Fitting a minibinder to a strand and helix of a flavodoxin-like protein

A protein surface that mixes charged and greasy groups poses a problem of competing chemistry. A binder has to cover nonpolar side chains and satisfy exposed backbone groups without stranding nearby charges away from water. The target here, a flavodoxin-like fold domain-containing protein from Bacillaceae, presented such a surface where a strand lay beside a helix. All structures and binding changes described here were predicted computationally, and none was confirmed by measurement.

Target sequence: MKVLLIVAHPRLNSLTFSITKHIQKGLHDKEYKSSILDLYREEFNPLLDEKGEEEWDNPMKGKPSYIAEKERKKLKRYDALIFVFPIWWYGLPAIMKGYIDRVFTYPAFTQINPQKVLWVGLAGETKEEFISNGHDETLRHQLIKGISEKMGVIDKEVEIFFDTMDRDKKFDYEKTMNKAYLLGTLF

Starting binder, 88 residues: GKEKKVDIKVKFKSEDNEMTKYLTVPEKELDKYKKYIRKLAEDMLATSLKFNGLKGDGGELTIKWDFDEDKGKLDVDVNVDLDLDLDN

Predicted starting complex, target first:
């Protein structure tokens, strides 16, 4: 199985990238192959422009965006996708949402047919706060029902790492990395 | 007539970890995906044993299946319990 990890964080020394590397080690130890698409270092332009918007309205026009087609050709080489990101404003970071907006335009996204999708979000809040305020259910619904099902993916998962701001100094880095590794081996 | 589908929610739990997987599958393929879920559960047990330096008989795996045929929903609870005192 070939897996693409699509990662968004402005800093390479972030918890987001640490989690990414441990997931990747779990995939490797399961003898899967993987690559990282680093949206920030690639300077991916997240803006769905006028041409991209027209493609939504006029499927089969025959003039796809060069950038979007280049990305879709890349994605076709992989069997599965893992998205790793900080949860900003209870959703995807702008650069990652823009990747979805531009690359997964209908009907062109139907040529991308991953077997599995894993969404890995990092929340600064505690698990109790995120759940009791309704954010956990809302985000999971959007990622599973709003995006993953439209992609046609059978096997879909959302995992959220909580308490990443370590406000009460109880953040357990080793336990977090062990879970990240486990996500890779269970993929 | 569309093909009848089953929404599967799989919750994997151990003392230190909780993970949830969602599958939407054709009802006719349900047995195939039950086997897949069992394999994932076995992989979780194996990985958990490795993290704790335990051998293959150092833990137990419990899988509970709750199928609501009328709603087309299958809830699966996977629990991994390690015998941390086994080497004593």
């Amino acid at each position: 199985m070939k897996v693409l990890l699509i990662v968004a964080h402005p800093r390479l020394n972030s918890l987001t990238f640490s989690i990414t590397k441990h997931i990747q080690k779990g995939l490797h130890d399961k003898e899967y192959k993987s690559s990282i698409l680093d949206l920030y270092r690639e300077e991916f332009n997240p803006l769905l422009d006028e041409k991209g918007e027209e493609e939504w309205d006029n499927p089969m026009k025959g003039k796809p965006s060069y950038i979007a087609e280049k990305e879709r050709k890349k994605l076709k080489r992989y069997d599965a996708l893992i998205f790793v990101f900080p949860i900003w404003w209870y959703g995807l970071p702008a650069i990652m949402k823009g990747y979805i907006d531009r690359v997964f335009t209908y009907p062109a996204f139907t040529q991308i047919n991953p077997q599995k999708v894993l969404w890995v979000g990092l929340a600064g809040e505690t698990k109790e706060e995120f759940i009791s305020n309704g954010h956990d259910e809302t985000l999971r619904h959007q990622l599973i029902k709003g995006i993953s099902e439209k992609m046609g993916v059978i096997d879909k998962e959302v995992e959220i790492f909580f308490d990443t701001m370590d406000r009460d100094k109880k953040f357990d880095y080793e336990k977090t990395m062990n879970k990240a590794y486990l996500l890779g081996t269970l993929f | 007539g569309k093909e009848k589908k089953v929404d599967i929610k799989v919750k994997f739990k151990s003392e230190d970890n909780e993970m949830t997987k969602y599958l939407t599958v054709p009802e006719k393929e349900l047995d195939k995906y039950k086997k897949y879920i069992r394999k994932l559960a076995e992989d979780m047990l194996a990985t958990s044993l490795k993290f704790n330096g335990l051998k293959g008989d150092g833990g137990e795996l419990t899988i509970k299946w709750d199928f609501d045929e009328d709603k087309g929903k299958l809830d699966v609870d996977v629990n991994v319990d390690l015998d941390l005192d086994l080497d004593n």

In the starting model, the binder's second strand ran along target residues Ile154 to Glu159, while its first helix reached across to the target helix bearing Asn178 to Leu186. Each design was compared with the parent sequence, meaning the best one found up to that point.

The first design was Y22D/L23Y. Binder Tyr22 had rested on target Ile144 and shared a backbone hydrogen bond with Lys156, while binder Leu23 lay against Ile154 and Asp155. The modelled interface deteriorated, and no reliable binding arrangement emerged. A carboxylate is a poor cover for isoleucine, which may have mattered, although the two substitutions could not be judged separately.

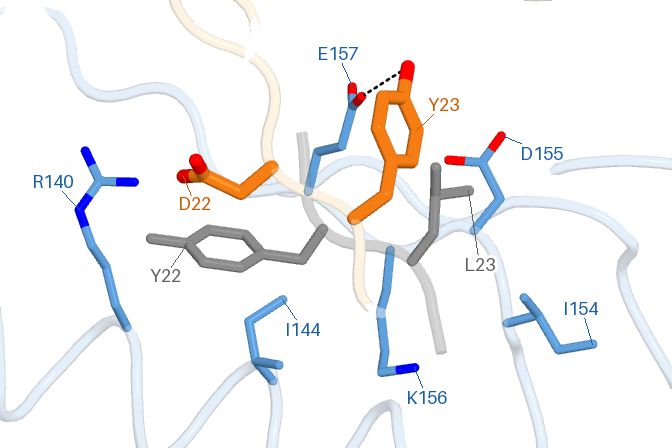
Y22D/L23Y near target Ile144, Ile154, Asp155 and Lys156, with old side chains in gray, new ones in orange and target residues in blue. Each close-up shows one of several predicted models, with close polar atoms joined by dashes; the text follows the consensus of the predictions, so the two can differ.

Next came N17E/T24I/Y33H/L40F. On the binder, Asn17 had touched target Lys179 and Leu182, Thr24 had hydrogen-bonded to Lys156 and the Ile154 backbone, Tyr33 had leaned on Ile154, and Leu40 had only grazed Leu186. The modelled interaction became much weaker, leaving the binder's placement uncertain. Losing the threonine hydroxyl or crowding position 40 could each have contributed.

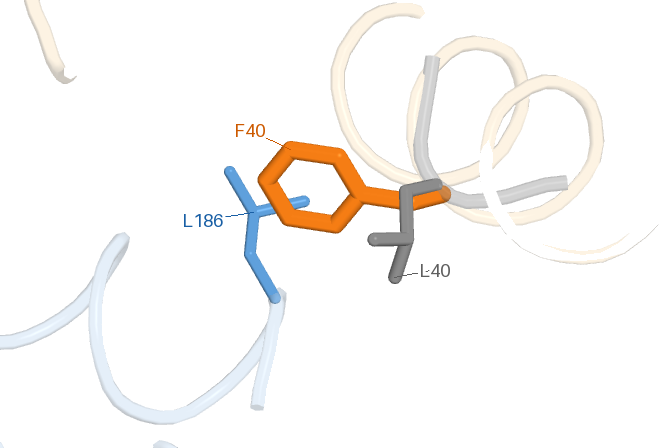
L40F beside target Leu186, with the variant overlaid on the parent's pose.

Y33N/Y36A/L40I/F51Y altered the binder's first helix. Besides the contacts of Tyr33 and Leu40, this involved Tyr36, which had hydrogen-bonded to target Lys116 and Asp155, and Phe51, which had sat against Asn178 and Tyr181. The modelled interface deteriorated sharply, and the complex could not be predicted with confidence. Shrinking both tyrosines plausibly removed too much surface and hydrogen bonding at once.

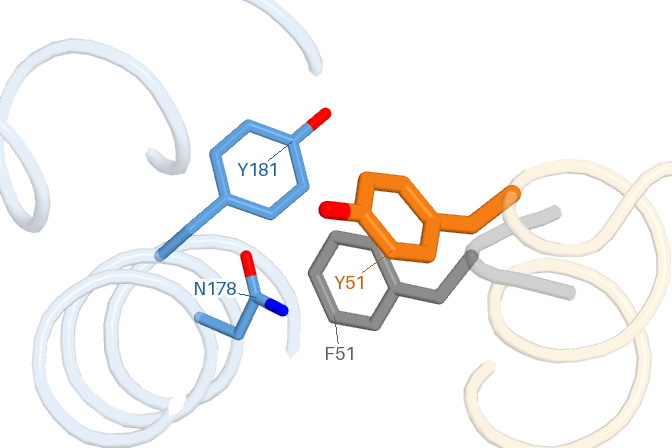
F51Y near target Asn178 and Tyr181, superimposed on the parent's pose.

In E18F/T20S/L23I/Y36K, binder Leu23 and Tyr36 changed along with Glu18, which had formed a salt bridge to target Lys127, and Thr20, which had a backbone hydrogen bond with Glu159. The result was a weaker modelled interaction, without a dependable pose. Phenylalanine could not keep the salt bridge, and lysine at 36 might have repelled target Lys116.

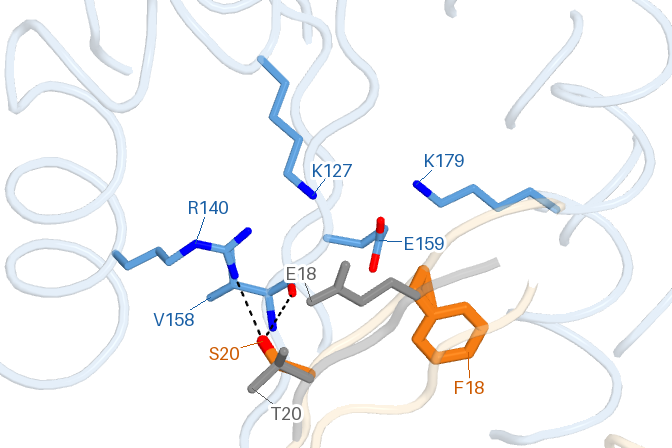
E18F and T20S with target Lys127, Arg140, Val158, Glu159 and Lys179.

E18L/L23A revisited binder Glu18, the partner of target Lys127 and Lys179, and Leu23, the neighbour of Ile154 and Asp155. The modelled interface deteriorated, again with no trustworthy arrangement. Removing a charge pair while trimming a packing side chain may explain this. The starting design remained the parent sequence.

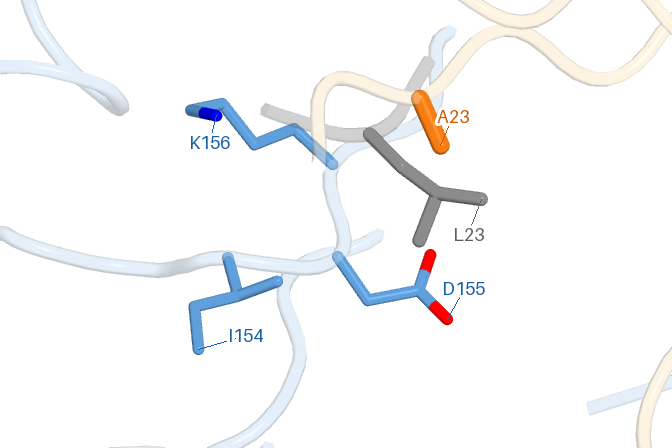
L23A beside target Ile154, Asp155 and Lys156.

The following design was M19L/F51V/F67L/L86D. Binder Met19 had contacted target Glu159, Leu182, Leu183 and Leu186, and Phe51 had met Asn178 and Tyr181, whereas Phe67 and Leu86 had no lasting target contact. The modelled interaction grew stronger, and this became the parent sequence. Leu19 kept the methionine's partners except Leu186, which binder Phe12 now touched, and Val51 kept those of the phenylalanine. Binder Asp43 and Lys50 gained salt bridges to target Lys30 and Asp29, respectively, while Leu23 lost Ile154. The smaller side chains perhaps let the binder settle differently, but no single substitution could be credited.

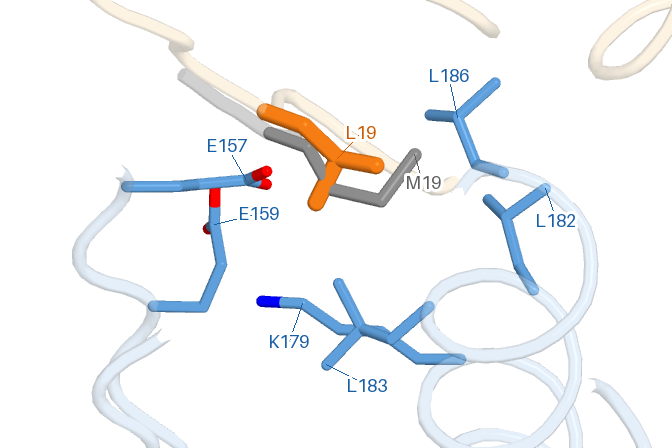
M19L among target Glu159, Leu182, Leu183 and Leu186.

N17I/L23H replaced binder Asn17, which lay on target Lys179 and Leu182, and Leu23, which now touched only Asp155. This pair weakened the modelled interaction. Ile17 additionally reached Leu183, His23 hydrogen-bonded to Asp155, and binder Asp7 paired with target Lys145. However, binder Phe12, Asp16 and Leu19 lost their contacts with target Leu186, Lys175 and Leu182, respectively. The local gains apparently came at the expense of the fit along the target helix.

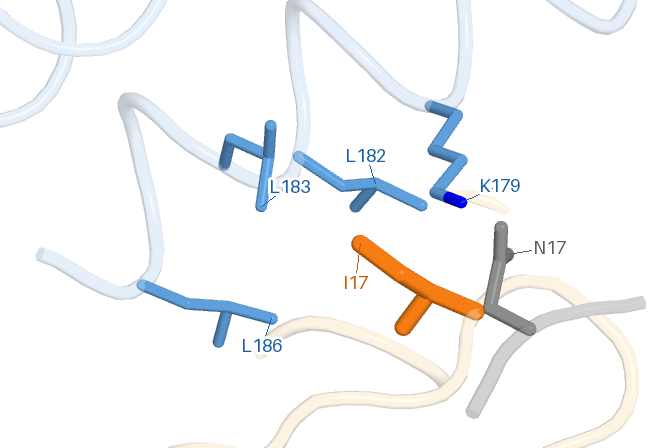
N17I near target Lys179, Leu182, Leu183 and Leu186.

K21D stood alone. Binder Lys21 had lain against target Asp155 and formed salt bridges with both it and Glu157. The modelled interface deteriorated severely, and no convincing pose remained. The likely cause was electrostatic, since a positive group bridging neighbouring carboxylates had been exchanged for another negative charge.

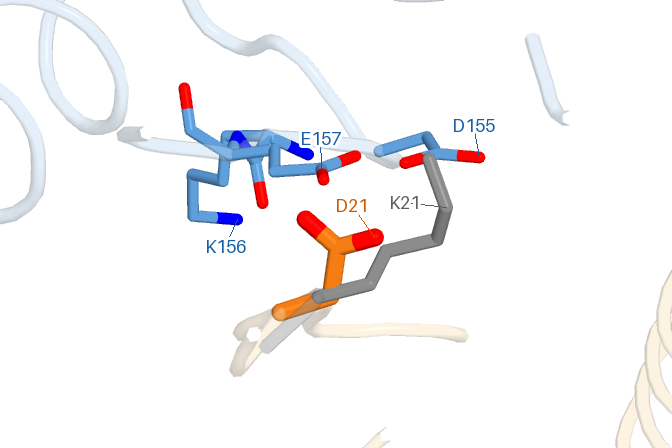
K21D beside target Asp155, Lys156 and Glu157, overlaid on the parent's pose.

V51I/G58S changed binder Val51, which touched target Asn178 and Tyr181, and Gly58, a loop residue without a persistent target contact. The modelled interface improved, and both substitutions were carried forward. Ile51 had the same partners as valine, and Ser58 made no steady contact. An extra carbon may have fitted more closely against the tyrosine ring, or serine may have restrained the loop; the contacts did not decide between these ideas.

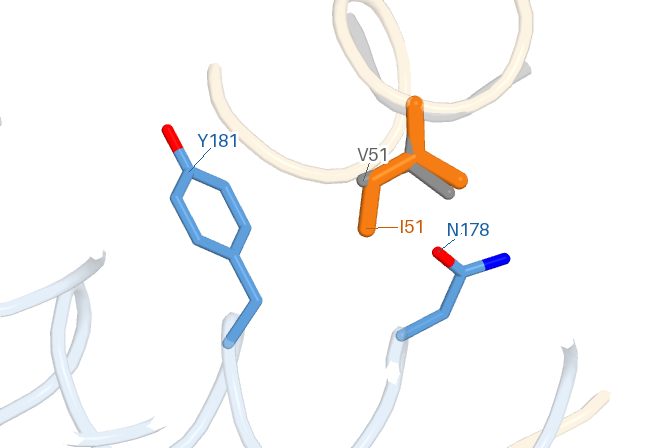
V51I against target Asn178 and Tyr181.

Y36L/D43E involved binder Tyr36, with its hydrogen bonds to target Lys116 and Asp155, and Asp43, with its salt bridge to Lys30. The modelled interaction weakened greatly. Leu36 made no stable target contact, while Glu43 left Lys30 and lay against Leu186, and binder Tyr22 gained contact with Lys156. Both sets of polar links had gone, so this design alone could not show which loss mattered.

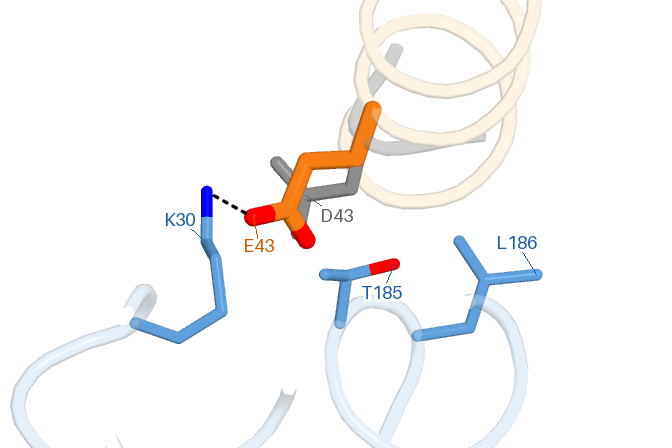
D43E with target Lys30, Thr185 and Leu186.

M44F exchanged a single binder methionine that rested on target Leu182. The modelled interface deteriorated, even though Phe44 touched both Leu182 and Leu186. A rigid ring may have suited this space less well than a flexible methionine, so reaching more nonpolar surface was no guarantee of a better fit.

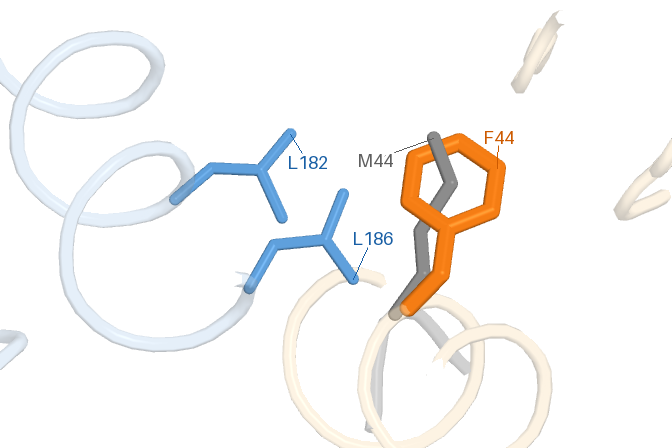
M44F beside target Leu182 and Leu186.

K21N/Y33N/Y36P/L40R replaced binder Lys21, paired with target Asp155 and Glu157; Tyr33, on Ile154; Tyr36, bonded to Lys116 and Asp155; and Leu40, now settled on Leu186. A far weaker modelled interaction followed, with no credible placement. Possible causes included the missing lysine charge, a proline disrupting the helix, and an arginine facing a leucine.

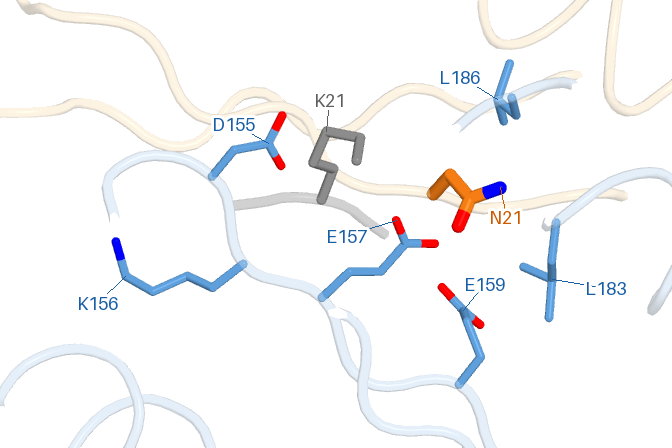
K21N near target Asp155, Lys156 and Glu157, superimposed on the parent's pose.

Y22W enlarged the binder ring that covered target Ile144, at a position whose backbone bonded to Lys156. The modelled interface deteriorated markedly. Trp22 retained both interactions and also pressed against Lys156, so the contacts did not account for the loss. The larger ring might have strained the strand pairing.

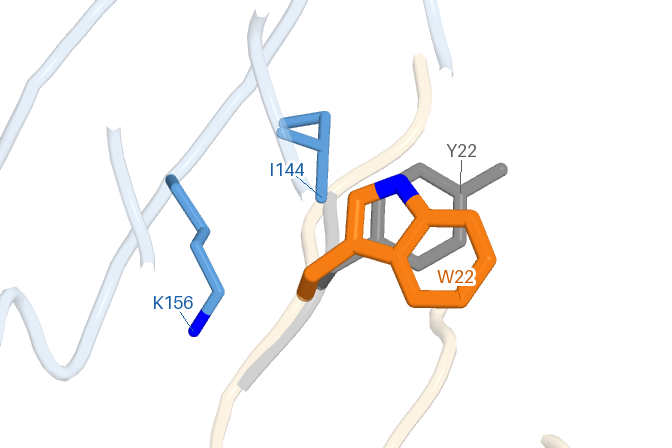
Y22W with target Ile144 and Lys156.

D43E was then made by itself, lengthening the binder aspartate that paired with target Lys30. The modelled interaction strengthened, giving a new parent sequence. Glu43 gave up the salt bridge and lay against Thr185 and Leu186. Its extra methylene probably supplied useful packing, and glutamate also suits a helix better than aspartate. By comparison, Y36L was the likely source of the large loss in Y36L/D43E.

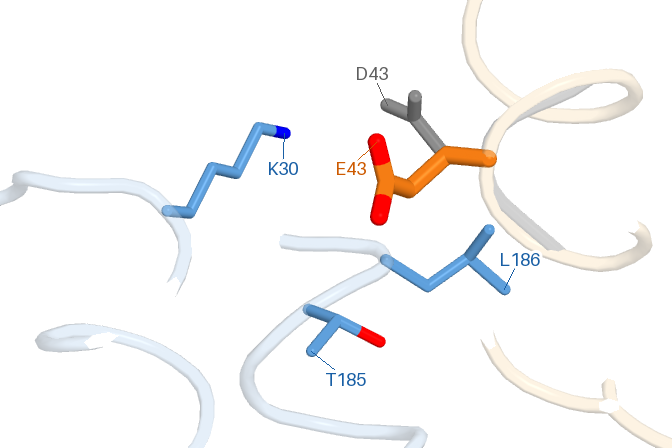
D43E near target Lys30, Thr185 and Leu186.

E43D/M44F/L45F/I51L changed binder Glu43, on target Thr185 and Leu186; Met44, on Leu182; Leu45, which had no steady partner; and Ile51, on Asn178 and Tyr181. The modelled interface deteriorated substantially. Asp43 regained Lys30 and Phe44 added Leu186, but Leu51 lost Tyr181 and Phe45 found no partner. Binder Asp16 and Asn17 also lost target Lys175 and Lys179. The result agreed with the single substitutions at 43 and 44, although the other changes may have added to it.

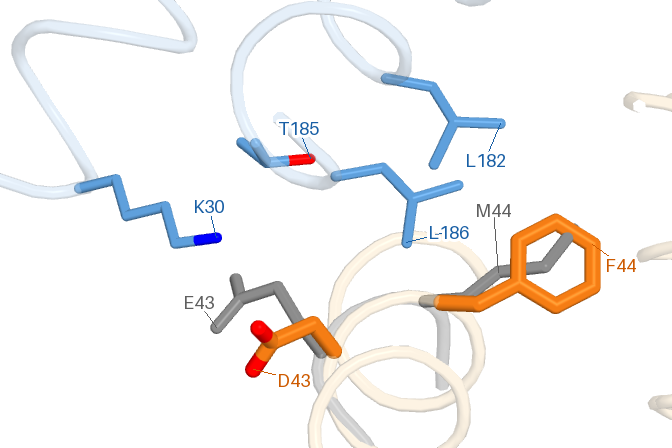
E43D and M44F with target Lys30, Leu182, Thr185 and Leu186.

The best design overall was therefore the one produced by D43E alone. It carried M19L/D43E/F51I/G58S/F67L/L86D relative to the start, and its modelled interaction was much stronger, with a confidently predicted interface.

Its sequence: GKEKKVDIKVKFKSEDNELTKYLTVPEKELDKYKKYIRKLAEEMLATSLKINGLKGDSGELTIKWDLDEDKGKLDVDVNVDLDLDDDN

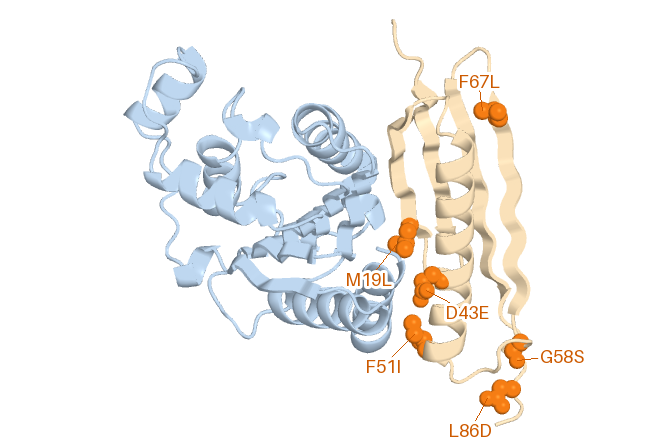
The final complex, with the target in pale blue, the binder in pale orange and side chains differing from the start as orange spheres.

Along the target strand, the predictions favored a binder with backbone hydrogen bonds at positions 20, 22 and 24, a positive Lys21 facing target Asp155 and Glu157, and Tyr22 over Ile144. They also supported keeping binder Tyr36 for its hydrogen bonds to target Lys116 and Asp155.

Along the target helix, they favored moderately sized side chains: binder Leu19, Leu40 and Met44 on the patch formed by target Leu182, Leu183 and Leu186, Glu43 against Thr185 and Leu186, and Ile51 beside Tyr181. Support was direct for positions 43 and 44, while the others were only tested in combination. The predictions argued against a negative charge at 21, bulkier rings at 22 or 44, removing the tyrosine at 36, and shortening Glu43 for the sake of a salt bridge.